# Mutating an antibody Fv against a Spirochaetales LIM domain protein

The target is a LIM zinc-binding domain-containing protein from Spirochaetales.

Target sequence, whose residues carry no prefix: MKTLVCDVCKRPIQSPLKDRNYFHIEHRDLCEPCKDQLDMSLKPVMRAKHPFNYEWYQRLVMDSIEKAVSKGRF

Starting Fv, numbered sequentially along its heavy (H:) and light (L:) chains: VH: QVQLVQSGAEVKKPGASVKVSCKASGYKFTYYIINWMRQAPGQGLEWMGWIFVKFGDTKYADKFQGRVTFTLDTSISTAYMELSRLRSDDTAVYYCARHDYLNNTGLDYWGQGTLVTVSS VL: DVVMTQSPLSLPVTLGQPASISCRSSQSVVPDDGFTSLHWYLQKPGQSPQLLIYKVSNRASGVPDRFSGSGSGTDFTLKISRVEAEDVGVYYCMQQSFSPSTFGQGTKLEIK

Modelled complex:
């Protein structure tokens, strides 16, 4: 069995419970701390009312995640 | 095991207010959006708005702007919808539903609905 | 607001036969990258709506493979390859690409 690993910080996710301590976003798995960092980085976008176009918003989300995967952090 | 459990049916007079609760379990409440819908008897679904649980931000459909308020009590994983200045045409079943906004998977879990009847 | 128009509004069908439900939007709900927040829900008699199909063609967990979704631009279709008694209810399409989110008026599927 392969250990579930956060795609951003690369740390193992202990006793994984989907939607509780890790979050599957498209093809990436994020631990809770990295999900928190993602949400904080997107907070200004959500408040600028653009979130009502979810397709544009989801492109921004995935671009942010992929950059963070490359860097190991947001 | 994701569940959204809503408060019970209410009967109200015109001009009153109603507050419907929606208690979430089985997932991390603050990581999702809650949407509110209603359905008048024999009619289709109507979107009322959403609340972004983590930050408390809200969006209301223009039709309800000024009459509806969404609030939260995150300590008990509960969302609330309050509708004021009730009219007879507000008689409907009111639903809460969860949205995984990062995956955009639609409204994947719904509450059981709350009937609000507005009559003289 | 984006108006979603379903047809037919009433759909009597014989058990075991295919069914098809159309959903049309008043403007494109497909952004530049072709990724669309067009969802389908089933409301069985006396129940809450349940997610059936999300993002045009993805089946929600537990939804049988006899259900499929397709379409683009302004025209979307839900198909049931072989209707079963448990499929009775009202089907709604919904767009969530643009605020306000809007539903179609519903299609009532009945066994004749």
């Amino acid at each position: 069995m392969k250990t579930l690993v956060c795609d951003v910080c690369k740390r193992p996710i202990q006793s994984p419970l989907k939607d509780r301590n890790y979050f599957h976003i498209e093809h990436r798995d994020l631990c809770e701390p990295c999900k928190d960092q993602l949400d904080m980085s997107l907070k200004p976008v959500m408040r600028a009312k653009h979130p009502f176009n979810y397709e544009w918003y989801q492109r921004l989300v995935m671009d942010s995640i992929e950059k963070a995967v490359s860097k190991g952090r947001f | 095991q994701v569940q959204l459990v809503q408060s019970g049916a209410e009967v109200k007079k015109p001009g009153a207010s109603v507050k419907v609760s929606c208690k979430a379990s089985g997932y991390k409440f603050t990581y999702y959006i809650i949407n509110w819908m209603r359905q008048a008897p024999g009619q289709g679904l109507e979107w009322m708005g959403w609340i972004f649980v983590k930050f408390g931000d809200t969006k209301y459909a223009d039709k309800f702007q000024g009459r509806v308020t969404f609030t939260l009590d995150t300590s008990i994983s509960t969302a609330y919808m309050e509708l004021s200045r009730l009219r007879s045409d507000d008689t409907a079943v009111y639903y809460c539903a969860r949205h995984d906004y990062l995956n955009n998977t639609g409204l994947d879990y719904w509450g059981q609905g709350t009937l609000v009847t507005v009559s003289s | 607001d984006v108006v979603m128009t379903q047809s037919p509004l009433s759909l009597p069908v014989t058990l075991g036969q295919p069914a098809s439900i159309s959903c049309r939007s008043s403007q494109s709900v497909v952004p530049d990258d072709g990724f669309t927040s067009l969802h389908w829900y089933l409301q069985k008699p006396g129940q809450s709506p349940q997610l059936l199909i999300y993002k045009v063609s993805n089946r929600a967990s537990g939804v049988p493979d006899r259900f499929s979704g397709s379409g683009s631009g302004t025209d979307f279709t839900l198909k049931i390859s072989r209707v079963e008694a448990e499929d009775v209810g009202v089907y709604y399409c919904m767009q969530q690409s643009f605020s306000p989110s809007t539903f179609g008026q519903g299609t009532k599927l009945e066994i004749k």

Every structure and outcome here comes from computed models and their interface scores, and none from measurement.

## 1. L:S97E

The mutation L:S97E, in CDR-L3, is predicted to impair binding severely. The original serine only brushes target residues F52, N53, Y54 and E55, and with glutamate the Fv cannot be placed reliably. A longer, acidic side chain may crowd this spot and repel E55. The starting design remains the baseline.

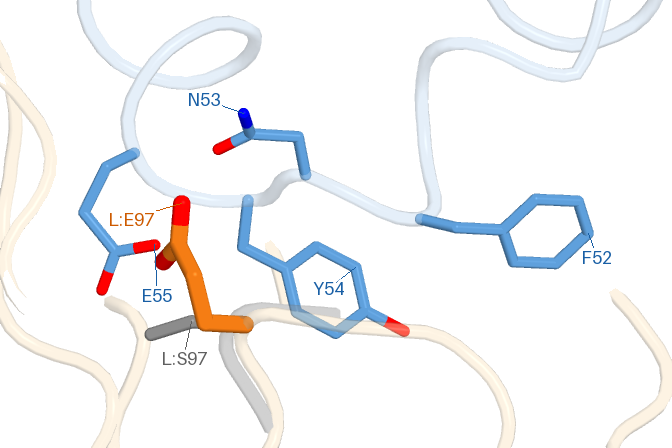
L:S97E overlaid on the baseline pose near F52, N53, Y54 and E55, with the old side chain gray, the new one orange and target residues blue. These views use one predicted model apiece and draw its polar contacts as dashes; the text goes by what most predictions agree on, which may be fewer bonds.

## 2. H:K28R, H:Y101F and L:P31S

With H:K28R, H:Y101F and L:P31S together, predicted binding is essentially unchanged. Arginine preserves the lysine's backbone hydrogen bond to D19, contact with F23 and salt bridge to E32. H:F101 still rests against Y57 but has no hydroxyl to bond with K35 and D39, while L:S31 only grazes E55, which the proline lay against. The lost hydrogen bonds seem dispensable in this combination, and the baseline stays.

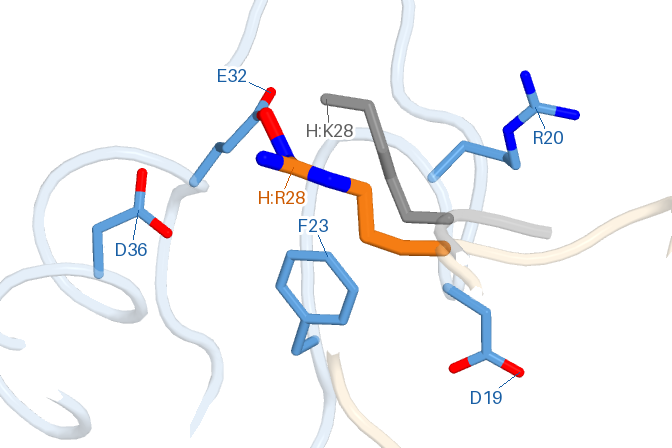
H:K28R beside target residues D19, R20, F23, E32 and D36.

## 3. L:P31E

The L:P31E mutant is inferior by the score and is dropped. This CDR-L1 proline sits against E55, so the replacement would bring two acids together. Repulsion is a plausible cause, though the mutant's pose is too uncertain to confirm it.

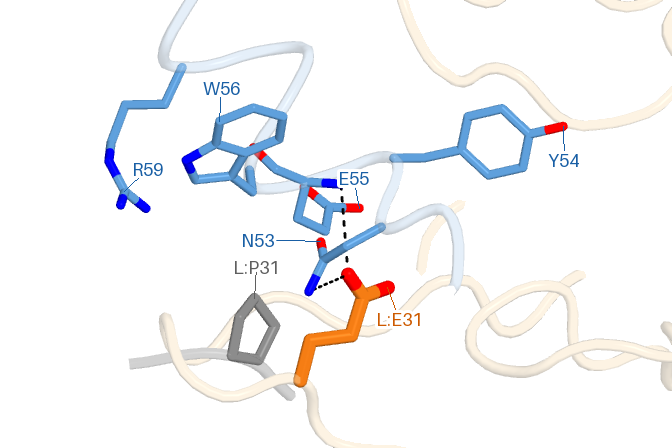
L:P31E with target residues N53, Y54, E55, W56 and R59.

## 4. H:N103F

Predicted binding is reduced by H:N103F, in CDR-H3. The asparagine hydrogen-bonds to the target backbone at H24 and E26, which a phenyl ring cannot do. That loss, or the added bulk, may be why no dependable pose emerges. The baseline keeps asparagine.

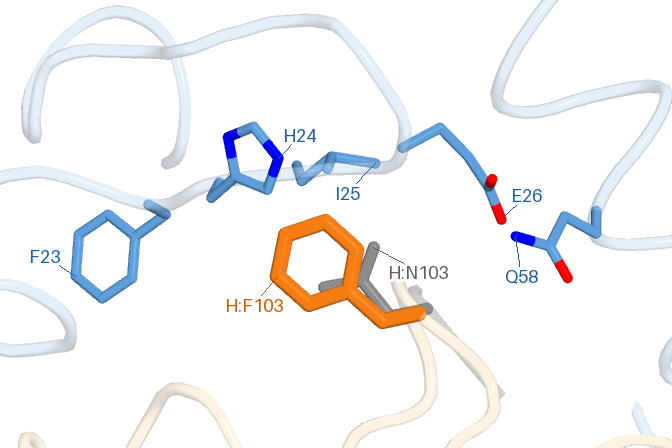
H:N103F superimposed on the baseline pose near target residues F23, H24, I25 and E26.

## 5. L:F98Y

Adding a hydroxyl through L:F98Y leaves predicted binding about the same. This CDR-L3 ring skims the target's F52 and N53 beforehand and only N53 afterward, so it is probably too peripheral to matter much. Elsewhere, H:Y31 loses its hydrogen bond to E32. The mutation is not kept.

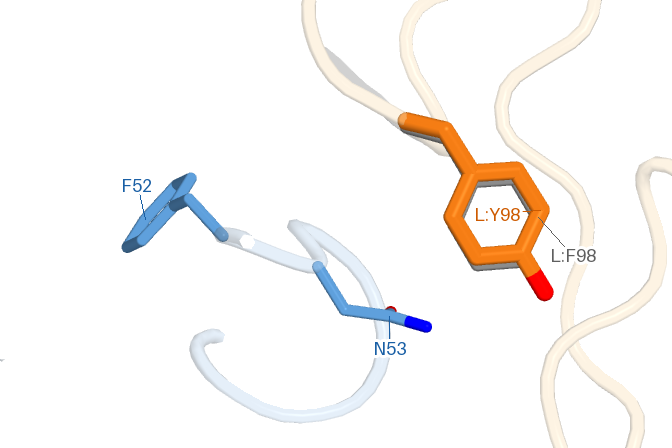
L:F98Y next to target residues F52 and N53.

## 6. H:Y32K, H:K54F and L:P31R

Combining H:Y32K, H:K54F and L:P31R is predicted to improve binding, and this mutant becomes the baseline. In CDR-H1, H:K32 replaces the tyrosine's hydrogen bond to D19 with a salt bridge. In CDR-H2, H:F54 gives up the lysine's salt bridges to D36 and D39 and lies along D39 and K43, whose carbon atoms can support a ring. L:R31 makes only glancing contact with N53 and E55.

Nearby, H:W50 gains contact with Y54, and H:F52 with the target's F52 and Y57, while H:Y31 loses contacts at E32 and D36. Charge pairing and aromatic packing may both help, but no single mutation can take the credit.

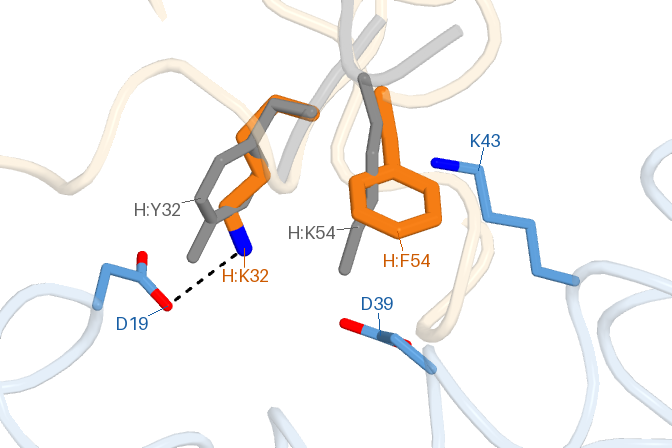
H:K54F and H:Y32K near D19, D39 and K43, with the old binder overlaid on the new pose.

## 7. H:H99S

H:H99S, in CDR-H3, is superior by the score and is carried forward. The histidine leans on Y54, whereas serine makes no consistent target contact. H:F55 now reaches L42 and L:F35 reaches Q58, but H:K28, H:I33 and H:Y101 lose contact with F23, Y54 and Y57, respectively. The contacts do not clearly explain the gain; perhaps a smaller residue lets the loops settle differently.

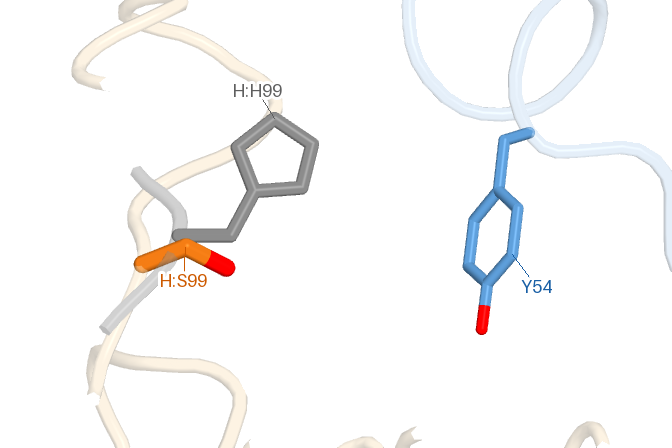
H:H99S and target residue Y54.

## 8. H:Y27S, H:K28Q and H:R98K

Predicted binding is sharply reduced when H:Y27S, H:K28Q and H:R98K arrive together. H:S27 still meets D19, but H:Q28 loses the backbone bond to D19 and the salt bridges to E32 and D36. H:K98 fails to maintain the arginine's salt bridge to D19, and H:K32 loses its own as well. The weakened network around these acids is the likely cause, although the mutations cannot be separated. None is kept.

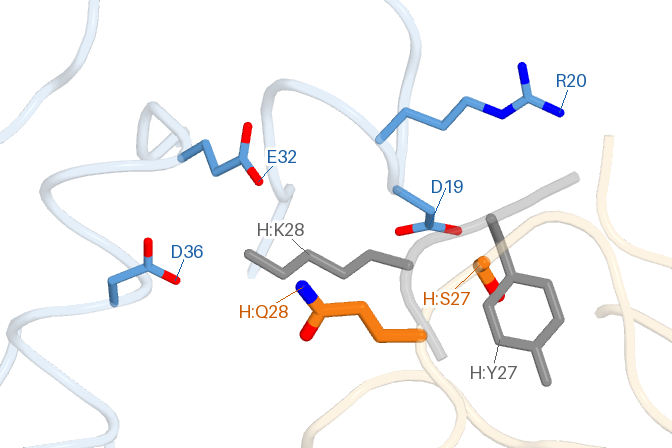
H:K28Q and H:Y27S with target residues D19, R20, E32 and D36.

## 9. H:F54L

H:F54L scores about level with the baseline, which stays in place. Leucine holds the ring's contacts with D39 and K43 but misses M40, and neighboring H:F55 trades L42 for the target's F52. An aliphatic side chain apparently serves about as well as an aromatic one here.

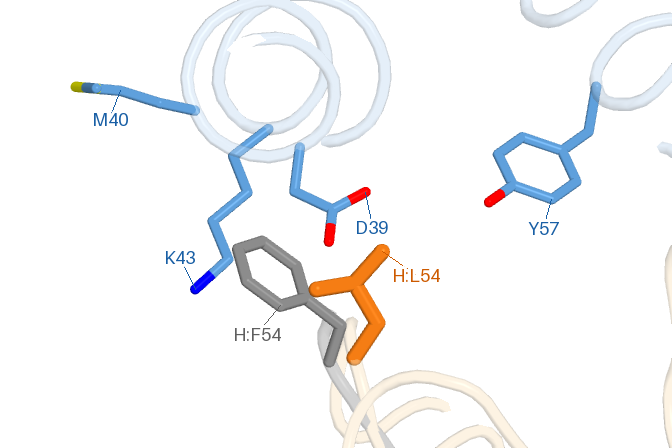
H:F54L among target residues D39, M40, K43 and Y57.

## 10. H:Y31H, H:F54K and L:R31E

The mutant carrying H:Y31H, H:F54K and L:R31E is far inferior by the score and is discarded. H:H31 keeps F23 and hydrogen-bonds to D36, but lacks the tyrosine's contacts with D19 and K35. H:K54 restores the salt bridges to D36 and D39.

In the current baseline, L:R31 forms a salt bridge with E55 and a hydrogen bond with Q58; glutamate instead sets a negative charge beside E55. The pose also moves, and H:F52 leaves the target's F52 and Y57. Repulsion would fit mutant 3, though any of these changes could contribute.

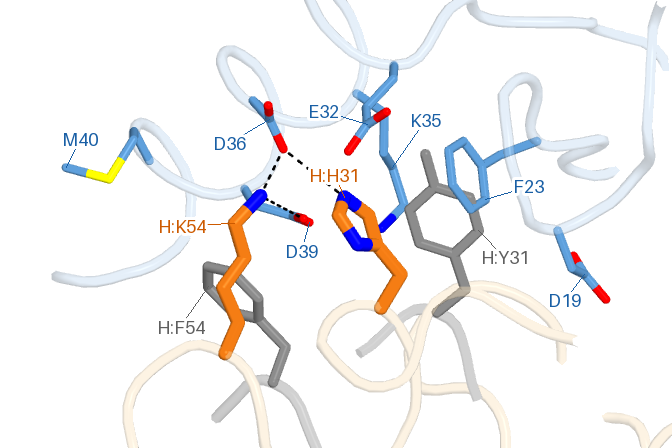
H:Y31H and H:F54K near target residues D19, F23, K35, D36 and D39.

## 11. H:G26A, H:Y31A and H:R98K

Together, H:G26A, H:Y31A and H:R98K are predicted to impair binding greatly, so the baseline stands. H:A26 remains at the fringe of R20, and this time H:K98 preserves the salt bridge to D19. The clearest local loss is at H:A31, which touches F23 but no longer D19 or K35. Removing the ring is a reasonable suspect, although this mutant does not isolate it.

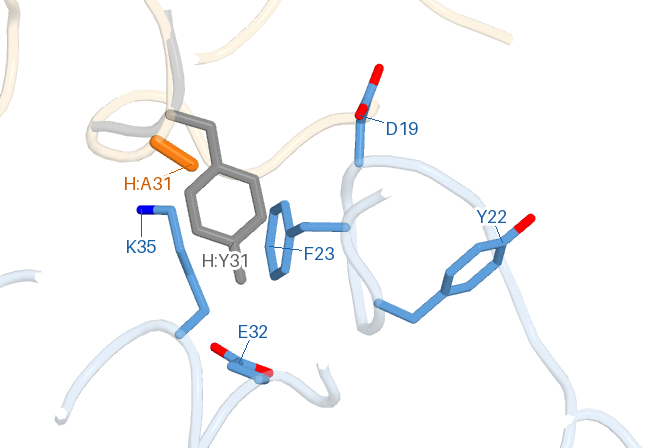
H:Y31A with target residues D19, Y22, F23, E32 and K35.

## 12. H:N103D

With H:N103D, predicted binding is strongly reduced. Asparagine bonds to the H24 backbone and touches I25. Aspartate is nearly the same size, but its side chain cannot donate a hydrogen bond. It finds a salt bridge to K18 while coming close to acidic D19, as does H:D108, though H:D100 moves clear. Taken with mutant 4, this suggests that the neutral amide matters, and asparagine stays.

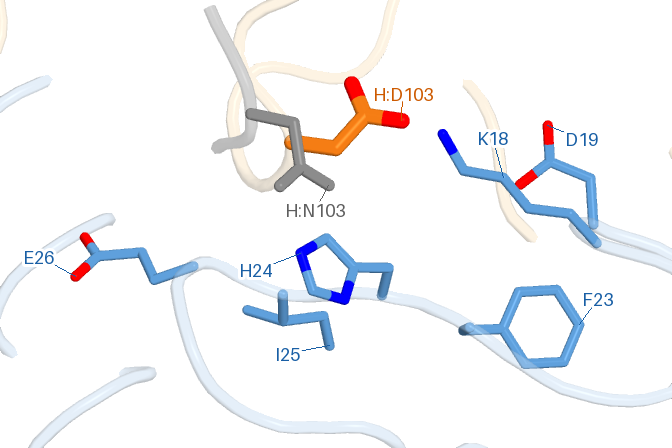
H:N103D beside target residues K18, D19, H24, I25 and E26.

## 13. L:F35S

L:F35S, in CDR-L1, makes little difference to predicted binding and is not adopted. The phenylalanine rests on Q58, while serine has no lasting partner. In CDR-H3, H:Y101 gains contacts with F23 and K35 as H:L102 loses Y57 and V61. These changes may offset one another, or the ring may simply contribute little.

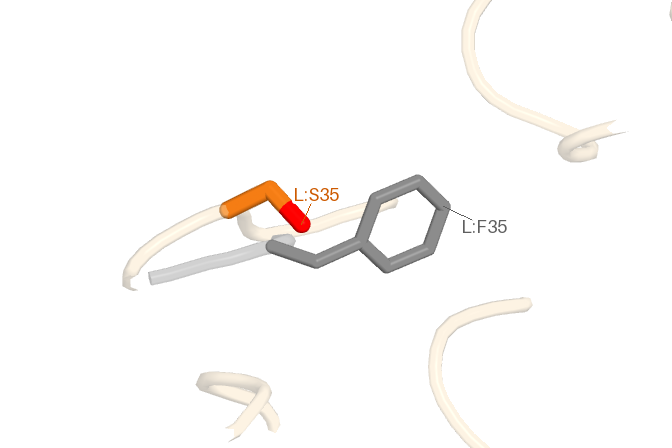
L:F35S with the old binder overlaid on the new pose and no target residue near enough to draw.

## 14. H:F55H

The CDR-H2 mutation H:F55H is far inferior by the score. Phenylalanine nestles among L42, K43, M46 and Y57, and histidine retains only M46. This largely nonpolar patch probably suits the smaller, more polar imidazole poorly, since burying its nitrogens without hydrogen-bond partners is costly. The baseline retains phenylalanine.

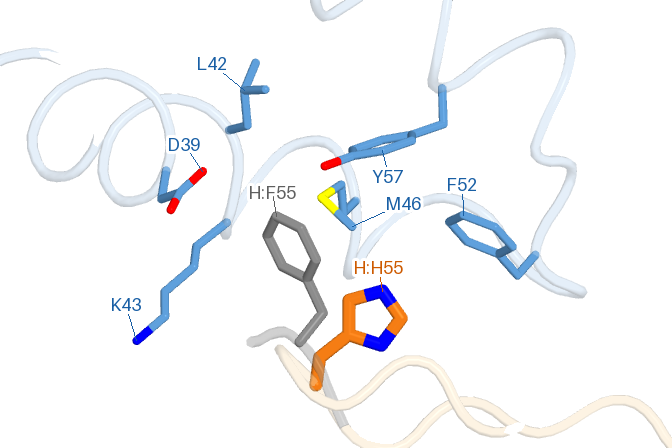
H:F55H among target residues L42, K43, M46, F52 and Y57.

## 15. H:Y31W

Predicted binding is improved by H:Y31W, which joins the baseline. Tyrosine contacts D19, F23 and K35. Tryptophan keeps those, extends to R20, Y22 and E32, and hydrogen-bonds to D36. The broader indole, with its NH donor, appears to fill this site more completely, outweighing the lost contact between L:F35 and Q58.

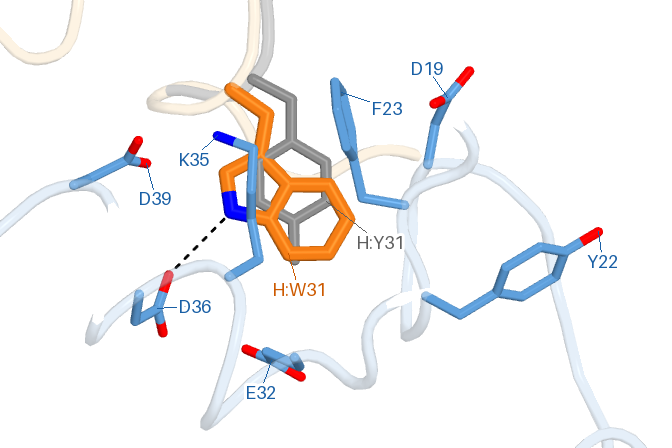
H:Y31W with target residues D19, Y22, F23, E32, K35 and D36.

## 16. H:K28D

Reversing a charge with H:K28D is predicted to impair binding heavily. The lysine forms salt bridges with E32 and D36 while its backbone bonds to that of D19. Aspartate would presumably be repelled by these acids, though there is no trustworthy mutant pose to inspect. Lysine stays.

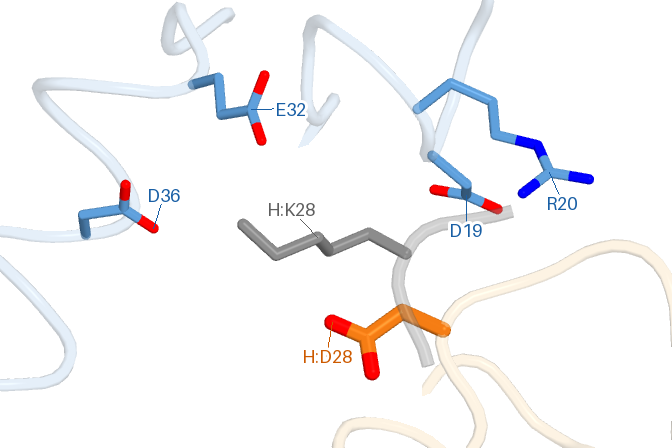
H:K28D near target residues D19, R20, E32 and D36.

## 17. H:K28R, H:W31L and H:F55M

The combination of H:K28R, H:W31L and H:F55M is inferior by the score and is set aside. In a shifted pose, H:R28 pairs with D36 and D39 but approaches positively charged K35. H:L31 keeps only D19 and F23 of the tryptophan's partners, and H:M55 keeps only M46. Because arginine is tolerated in mutant 2, the lost aromatic packing seems the likelier cause.

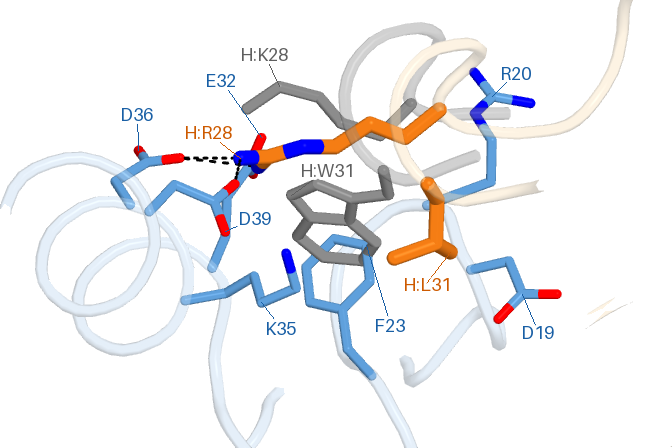
H:W31L and H:K28R with target residues D19, F23, E32, K35, D36 and D39.

## The resulting design

The best design is mutant 15, which carries H:Y31W, H:Y32K, H:K54F, H:H99S and L:P31R. It is far superior to the start by the score, and its interface is predicted with confidence.

Final sequence: VH: QVQLVQSGAEVKKPGASVKVSCKASGYKFTWKIINWMRQAPGQGLEWMGWIFVFFGDTKYADKFQGRVTFTLDTSISTAYMELSRLRSDDTAVYYCARSDYLNNTGLDYWGQGTLVTVSS VL: DVVMTQSPLSLPVTLGQPASISCRSSQSVVRDDGFTSLHWYLQKPGQSPQLLIYKVSNRASGVPDRFSGSGSGTDFTLKISRVEAEDVGVYYCMQQSFSPSTFGQGTKLEIK

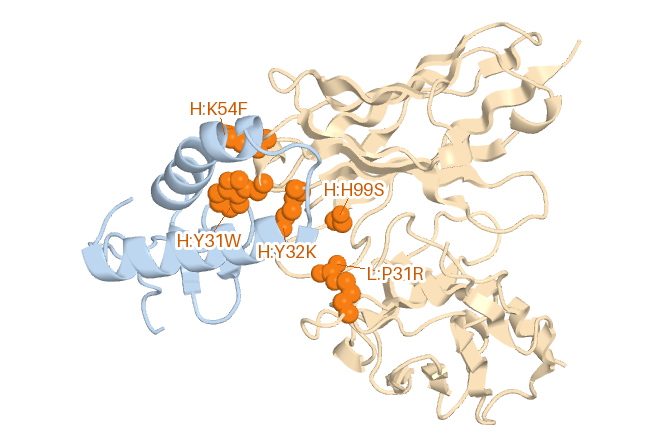
The whole final complex, with the target pale blue, the binder pale orange and side chains that differ from the start as orange spheres.

## What this target wants from a binder

The predictions favor positive charges facing the target's acids. H:K28 pairs with E32 and D36, H:K32 and H:R98 converge on D19, and L:R31 meets E55. Salt bridges are not all essential, however: those of the original H:K54 disappear in a mutant that scores better.

They also favor large aromatic side chains at two positions: H:W31, spreading over F23 and its surroundings, and H:F55, against L42, M46 and Y57. H:F54 can be leucine with little change, and H:L102 supplies further nonpolar contact around I25 and V61, though it is never mutated. Elsewhere in CDR-H3, the preference is for the amide of H:N103 against the H24 backbone, and for small H:S99 over histidine.

The changes to avoid, by these predictions, are acidic replacements for H:K28, H:N103, L:R31 or L:S97, a bulky ring in place of H:N103, and a polar ring in place of H:F55. Smaller substitutes for H:W31 also look unfavorable, although histidine, alanine and leucine appear there only alongside other mutations.